# Reshaping a minibinder against a gamma-butyrobetaine hydroxylase-like domain

The target is a bacterial gamma-butyrobetaine hydroxylase-like N-terminal domain-containing protein.

Target sequence: MTEALPWPTDLLLSPDRRSLTVSYDDGQVITLAAEYLRVESPSAEVQGHGPDQKQLVPGKASVAIRSIEPIGNYAVRLVFDDGHDTGIYSWRYFLELHRSEANLRQAYLAALSAAGLKR

Starting minibinder, 82 residues: PRVSEDRVQFGPEDRADLLDPGFAIAAAAEDFLRYYRSKGESFEKALREYLGDMRFAARLNGFDPDEFVRRLEARILERAAQ

The predicted pose of the binder on its target:
Amino acid sequence: MTEALPWPTDLLLSPDRRSLTVSYDDGQVITLAAEYLRVESPSAEVQGHGPDQKQLVPGKASVAIRSIEPIGNYAVRLVFDDGHDTGIYSWRYFLELHRSEANLRQAYLAALSAAGLKR
Amino acid sequence: PRVSEDRVQFGPEDRADLLDPGFAIAAAAEDFLRYYRSKGESFEKALREYLGDMRFAARLNGFDPDEFVRRLEARILERAAQ
């Protein structure tokens, strides 16, 4: 029953708070940059109110995570040092970000370049 | 879970906290209402996204995800009317 959907055991911020490591009970350990978590935040401020309304968020290359706030036993809120605190990251969303990291990073960099903006 | 400034740890006992879906539903409903009230976004969009994430959490905790989400939505709507 639980083998197909792993359960998190540990979330740990790096010493500089610019990466987050999530460990799961199936042995998976994933590390996600704070910039990546910030620009892909599941908050409506970033994702918008419908498809194709996702916001391009520039200038977050140095963002850090100030704190991790559990939401019951099923998600966390990440509080970033730029004041963004509206993203609630489910265990599934961390895995989705990990699986899509190459594609989403490529799309993000392409969008920044097209808009003449910087990381 | 055990929480510090830079770490959150979940032990086996934290899974047991969701074996009773009634407690999990109540906690999630109150969390949603705090989130929604603080952010000013569309209630329907916020609710839909929250329920999708909670379906995943319910499955991980061995609850029927459809039943959990149905009960969670009902609890949120009941609380929002107060």

The site includes a target strand from Thr9 to Leu13, which pairs with a binder strand. Nearby, the target offers aromatic and aliphatic side chains (Trp7, Ile71, Tyr74, Ile88, Trp91, Tyr93), along with polar and charged ones (Asp25, Arg77, Asp85, Ser90).

Every structure here, and the direction of every change in binding, is a computational prediction that no measurement has confirmed. Each mutant is compared with the parent sequence, meaning the best design so far. Substitutions are always in the binder, and target residues are marked as such.

## 1. Arg15Phe

Q: Loop residue Arg15 rests against target Trp7 and forms a salt bridge with target Asp25. What happens with Arg15Phe?

A: The mutant is predicted to bind worse and is set aside. It cannot be placed reliably on the target, so its contacts are unknown. A rigid aromatic ring may suit this loop poorly.

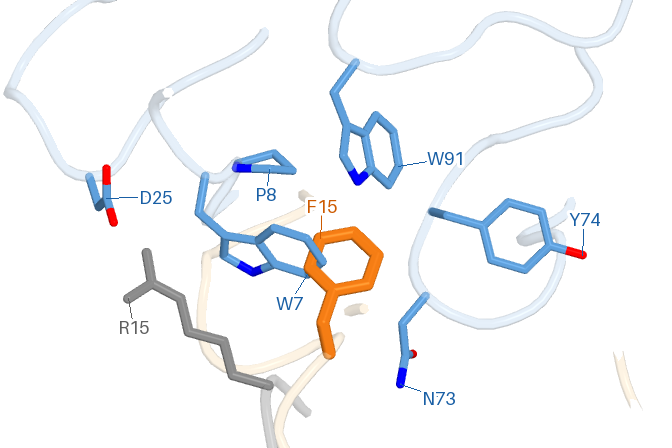
Arg15Phe overlaid on the parent's pose near target Trp7 and Asp25, with the old side chain gray, the new one orange and target residues blue. Only one of the repeated predictions is pictured each time, with dashes for its possible hydrogen bonds; only those that persist from model to model count as bonds in the text.

## 2. Asp31Tyr

Q: In the first helix, Asp31 touches target Ile71 and pairs with the positive charge of target Arg77. How does Asp31Tyr fare?

A: It is less likely to bind, by the model, and yields no dependable bound structure. Replacing a small acid with a large neutral ring plausibly sacrifices a useful charge pair.

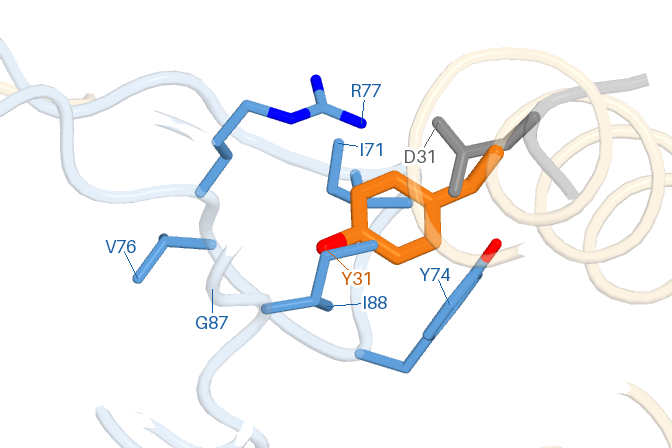
Asp31Tyr overlaid on the parent's pose, beside target Ile71 and Arg77.

## 3. Phe10Leu

Q: Phe10, in the second strand, makes a backbone hydrogen bond with target Thr9 and contacts target Leu11 and Trp91. What does Phe10Leu do?

A: Predicted binding is about the same, so the parent sequence stays. Leucine keeps the backbone bond and leans on target Pro8 instead, suggesting that strand pairing does not need the ring.

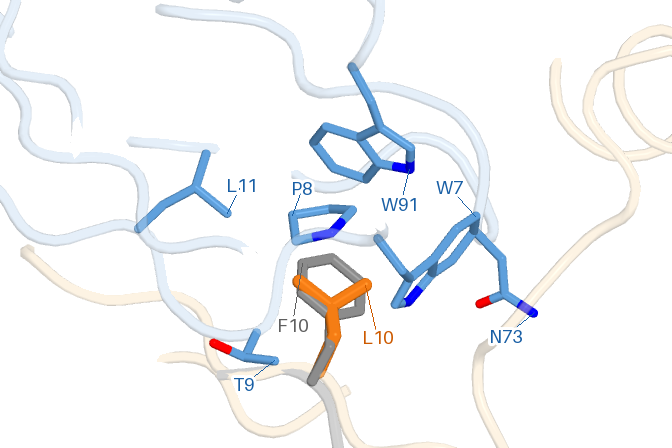
Phe10Leu among target Pro8, Thr9, Leu11 and Trp91.

## 4. Phe10Tyr and Asp17Leu

Q: Phe10 lies against target Leu11 and Trp91, while loop residue Asp17 hydrogen-bonds to target Asn73. What comes of combining Phe10Tyr and Asp17Leu?

A: The model sees little difference, and neither is kept. Tyrosine retains phenylalanine's contacts and adds target Pro8, while Leu17 finds no lasting partner. Both substitutions may be neutral, or their effects may cancel.

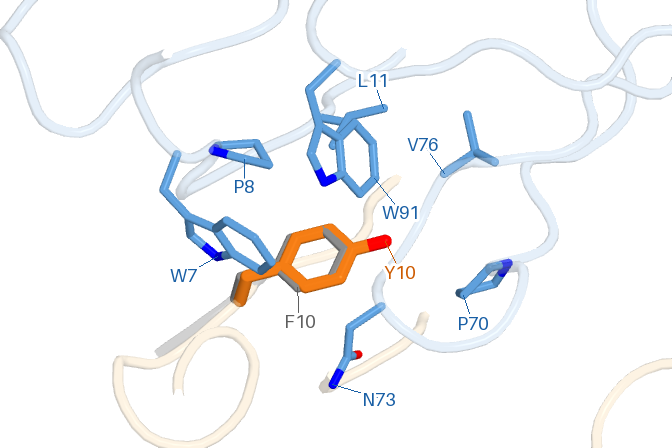
Phe10Tyr with target Pro8, Leu11 and Trp91.

## 5. Leu60Glu

Q: Leu60, in the second helix, contacts target Leu5. What is the effect of introducing a charge with Leu60Glu?

A: Expected binding hardly moves, and the parent sequence stands. Glutamate only grazes target Ser90, Arg92, Tyr93 and Glu96. Any attraction to the target's arginine may be offset by its nearby glutamate.

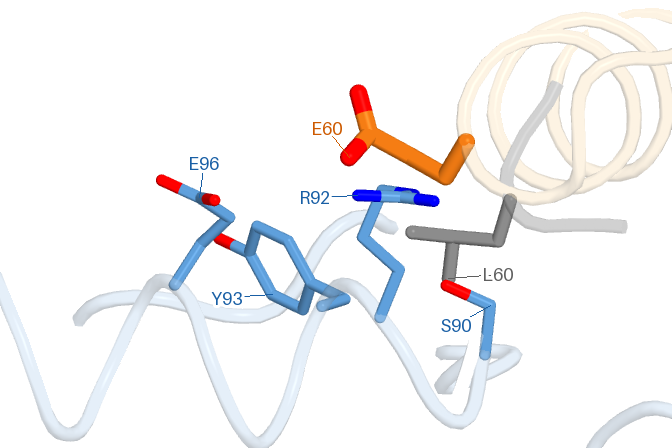
Leu60Glu near target Ser90, Arg92, Tyr93 and Glu96, with the parent overlaid on the mutant's pose.

## 6. Phe56Arg

Q: On the same helix, Phe56 lies against target Arg92. Where does Phe56Arg lead?

A: The mutant is predicted to bind about as well as the parent sequence and is not adopted. Arg56 meets target Pro42, while binder Ala28 and Ala57 lose touch with target Tyr74. An aromatic side chain seems optional here.

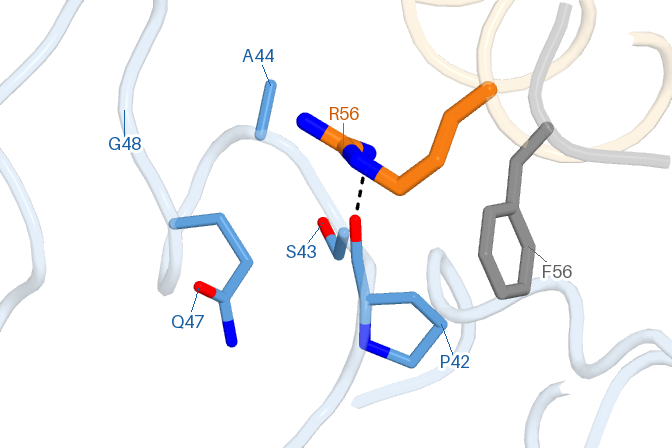
Phe56Arg near target Pro42 and Gln47, with the parent overlaid on the mutant's pose.

## 7. Leu60Gln

Q: Leu60Gln replaces the leucine touching target Leu5 with a neutral amide. How does it compare?

A: This mutant is predicted to bind better and becomes the parent sequence. Gln60 settles against target Tyr93. Glutamine may suit this partly polar patch because it offers hydrogen-bonding groups that leucine lacks, without glutamate's charge.

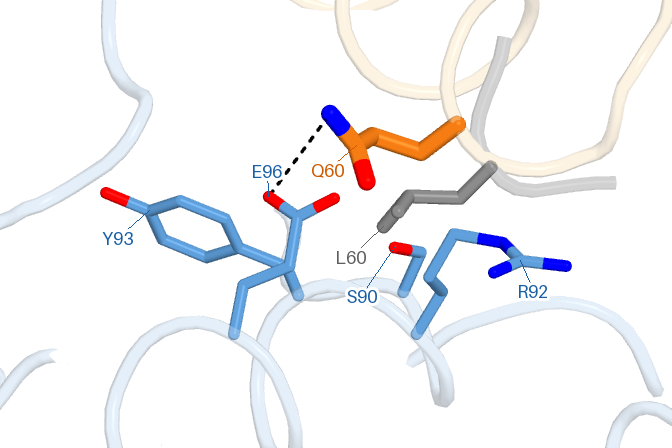
Leu60Gln near target Ser90 and Tyr93, with the earlier binder overlaid on the mutant's pose.

## 8. Ala57Phe

Q: Ala57, in the second helix, now only brushes target Ile88. What follows from Ala57Phe?

A: The mutant is far more likely to bind, by the model, and Phe57 is carried forward. Its ring reaches target Tyr74, Ala75 and Ser90, and binder Ala27 and Phe56 also gain contacts. It probably fills space that alanine leaves empty, shielding nonpolar surface from water.

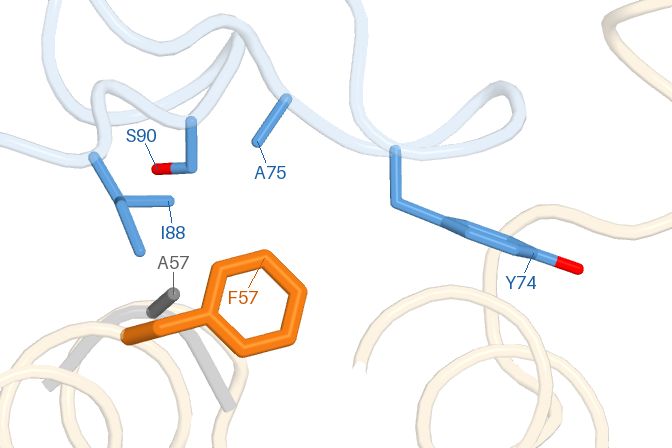
Ala57Phe among target Tyr74, Ala75, Ile88 and Ser90.

## 9. Arg15Asp

Q: Arg15 still touches target Trp7 and pairs with target Asp25. What if Arg15Asp reverses its charge?

A: Predicted binding is essentially unchanged, and arginine stays. Asp15 has no stable contact with the target, so the salt bridge appears dispensable. Its loss alone is therefore unlikely to explain the Arg15Phe result.

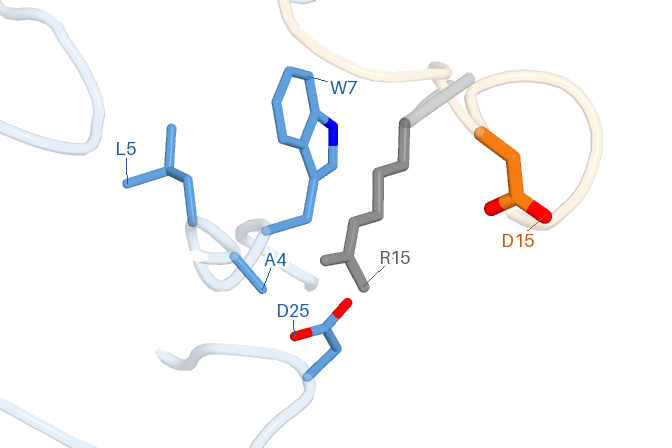
Arg15Asp with target Trp7 and Asp25.

## 10. Glu5Ile

Q: Loop residue Glu5 forms a salt bridge with target Arg17. What does Glu5Ile change?

A: Modelled binding stays level, and the substitution is not kept. Isoleucine touches target Ser67 and makes a backbone hydrogen bond with target Ile68, which may compensate for the lost charge pair.

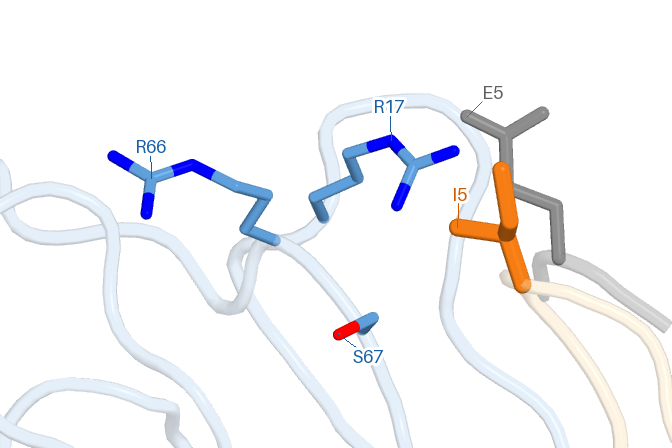
Glu5Ile near target Arg17, Arg66 and Ser67.

## 11. Arg15Tyr

Q: Arg15Tyr puts a ring with a hydroxyl where arginine meets target Trp7 and Asp25. What is the result?

A: Binding is predicted to be worse, so the parent sequence holds. Tyrosine keeps the contact with target Trp7 but loses the salt bridge. Since aspartate is tolerated, the ring's bulk is the likelier problem.

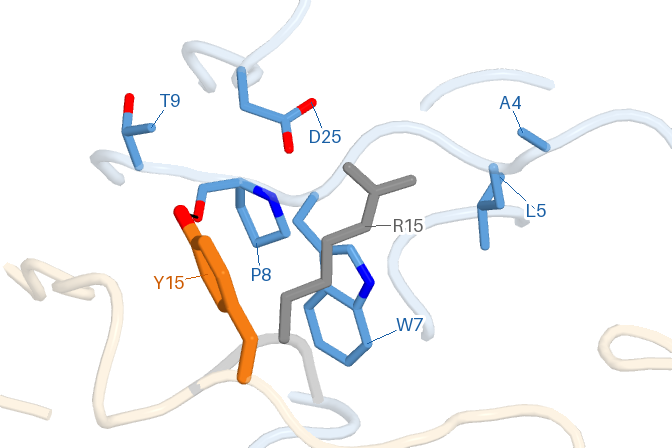
Arg15Tyr beside target Leu5, Trp7 and Asp25.

## 12. Arg15Trp

Q: How does Arg15Trp behave, replacing the same arginine against target Trp7 and Asp25?

A: By the model, it is less likely to bind, and it is dropped. Tryptophan touches both of those target residues, so the contacts alone do not explain the decline. As with phenylalanine and tyrosine, the loop may accommodate a ring poorly.

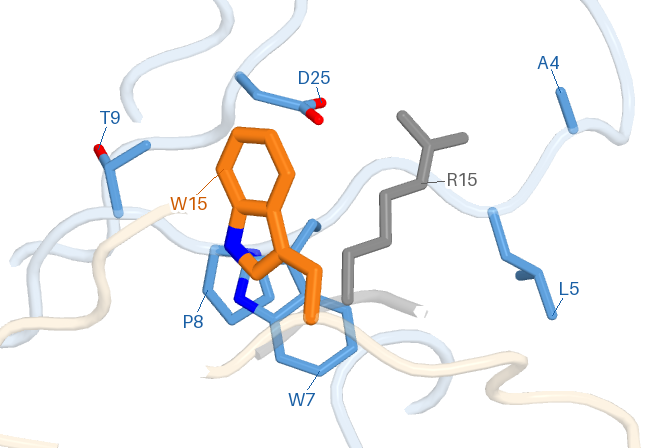
Arg15Trp beside target Trp7, Pro8 and Asp25.

## 13. Tyr50Trp

Q: Tyr50, in the second helix, sits against target Ile88. What happens when Tyr50Trp enlarges the ring?

A: The mutant is predicted to bind far worse and is discarded. Tryptophan still reaches target Ile88, but binder Tyr35 loses its contact with target Arg77 and its hydrogen bond to target Asp85. The larger ring may disturb how the neighboring helix sits.

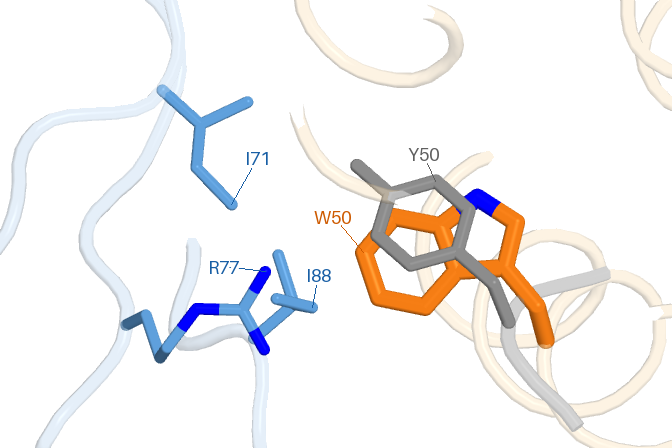
Tyr50Trp with target Ile71, Arg77 and Ile88.

## 14. Gln60Leu

Q: In the current parent sequence, Gln60 hydrogen-bonds to target Ser90 and touches target Tyr93. What does the reversal Gln60Leu show?

A: Restoring leucine makes the design less likely to bind, by the model, so glutamine remains. Leucine still touches target Tyr93 but loses the hydrogen bond, supporting the idea that the amide matters.

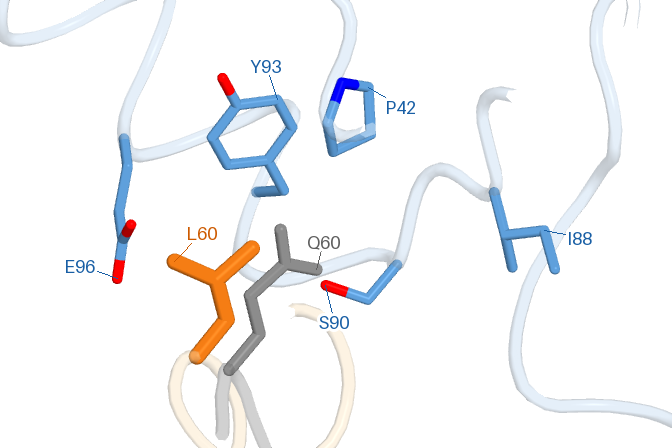
Gln60Leu next to target Ser90 and Tyr93.

## 15. Phe10Ile

Q: Phe10 now contacts target Pro8, Thr9, Leu11 and Trp91. How does the branched side chain of Phe10Ile fare?

A: The prediction is about even, and phenylalanine stays. Isoleucine preserves the backbone bond to target Thr9 and most of the packing, while binder Val8 picks up target Leu11. The position seems to accept varied hydrophobic shapes.

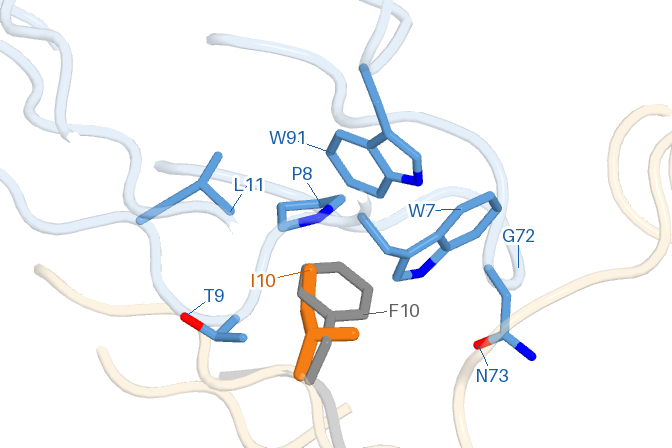
Phe10Ile among target Pro8, Thr9, Leu11 and Trp91.

## 16. Arg7His and Asp17Gly

Q: Strand residue Arg7 touches target Leu12 and forms a salt bridge with target Asp10, while binder Asp17 now just skims target Tyr74. What do Arg7His and Asp17Gly do together?

A: They leave predicted binding much as it was, and neither is adopted. Histidine touches the same target residues as arginine, with a hydrogen bond perhaps standing in for the salt bridge. Gly17 makes no persistent contact.

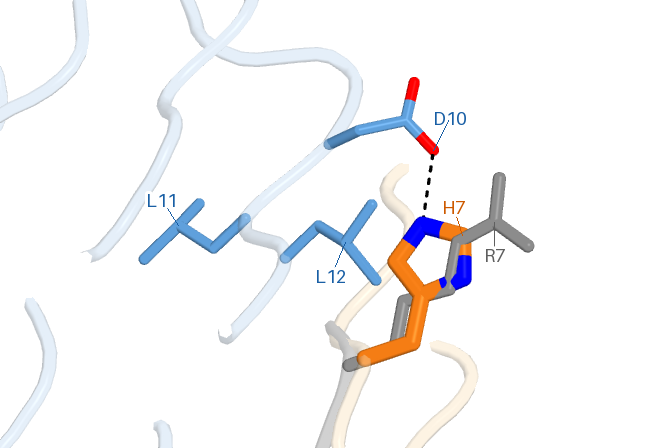
Arg7His with target Asp10, Leu11 and Leu12.

## 17. Ala24Pro and Tyr35Arg

Q: In the first helix, Ala24 touches target Tyr74, while Tyr35 lies against target Arg77 and hydrogen-bonds to target Asp85. What about Ala24Pro with Tyr35Arg?

A: The double mutant is predicted to bind better, and both substitutions join the parent sequence. Pro24 stays against target Tyr74. Arg35 forms a salt bridge with target Asp85 and a hydrogen bond to its backbone, though it lies near the like charge of target Arg77. The new charge pair may help, or proline may stiffen the binder locally, but neither is tested alone.

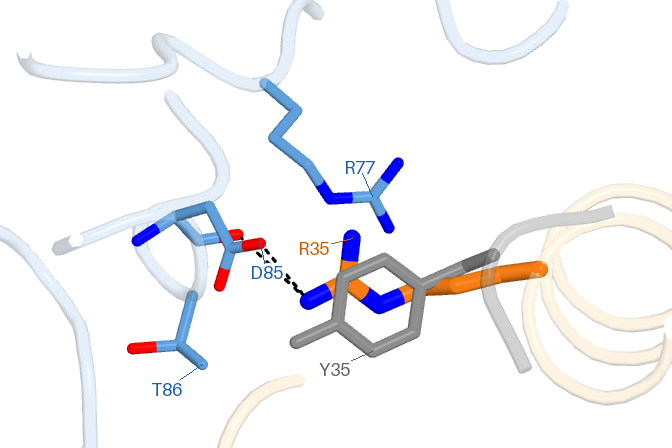
Tyr35Arg near target Arg77, Asp85 and Thr86.

## 18. Ala27Met and Asp31Phe

Q: Also in the first helix, Ala27 touches target Tyr74, and Asp31 meets target Ile71 and pairs with target Arg77. How do Ala27Met and Asp31Phe perform?

A: This mutant is far less likely to bind, by the model, and is rejected. Met27 contacts target Gly72 and Tyr74, and Phe31 contacts target Glu69, Ile71 and Arg77. Yet the salt bridge is gone, as is the bond from binder Arg35 to the backbone of target Asp85. The Asp31Tyr result points to position 31, although methionine may share the blame.

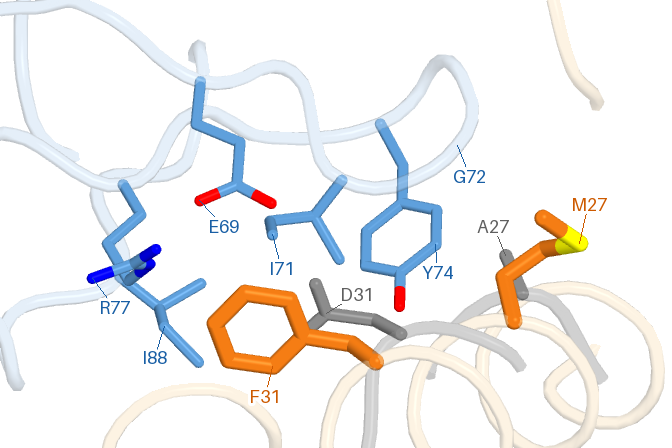
Asp31Phe and Ala27Met with target Glu69, Ile71, Tyr74 and Arg77.

## 19. Tyr50Val

Q: Tyr50 now makes only glancing contact with target Arg77 and Ile88. What happens when Tyr50Val shrinks it?

A: The mutant is predicted to bind worse, so tyrosine stays. Valine has no consistent target partner, and contacts shift along the first helix, where Asp31 loses target Ile71. With tryptophan also disfavored, tyrosine may serve as a spacer that positions the helices.

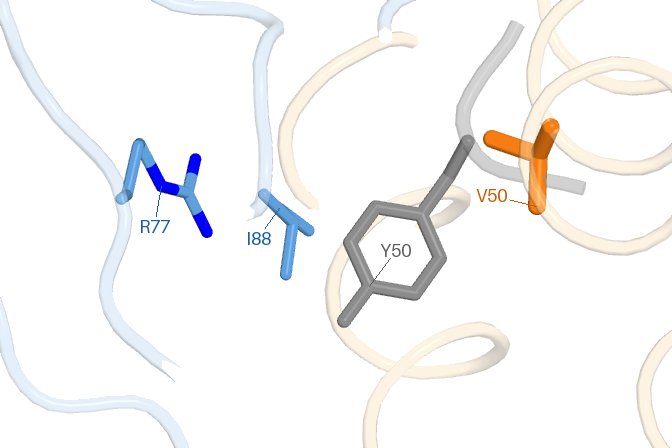
Tyr50Val near target Arg77 and Ile88.

## What this target wants from a binder

The best design carries Ala24Pro, Tyr35Arg, Ala57Phe and Leu60Gln. It is predicted to bind far better than the start, and its interface is modelled with confidence.

Final sequence: PRVSEDRVQFGPEDRADLLDPGFPIAAAAEDFLRRYRSKGESFEKALREYLGDMRFFARQNGFDPDEFVRRLEARILERAAQ

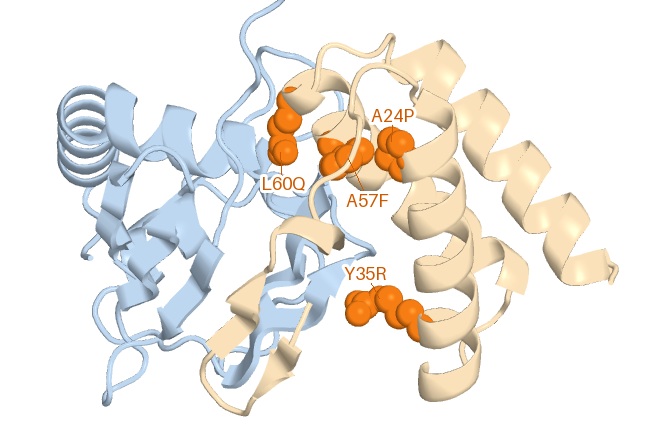
The final complex, with the target pale blue, the binder pale orange and the substituted side chains as orange spheres.

The predictions most clearly favor phenylalanine at binder position 57, against target Tyr74, Ala75, Ile88 and Ser90, and a neutral amide at 60, beside target Ser90 and Tyr93. Along the first helix they favor complementary charges, with Asp31 facing target Arg77 and Arg35 facing target Asp85, although Arg35 is supported only together with Pro24.

Backbone hydrogen bonds from binder positions 6, 8 and 10 hold the target strand in the model, and position 10 accepts several hydrophobic side chains. The salt bridges from binder positions 5, 7 and 15 appear replaceable.

The predictions argue against aromatic rings at binder positions 15 and 31, and against exchanging Tyr50 for tryptophan or valine. Added bulk seems to pay where it fills a gap, as at 57, and to cost where it displaces a useful charge pair or unsettles the helices.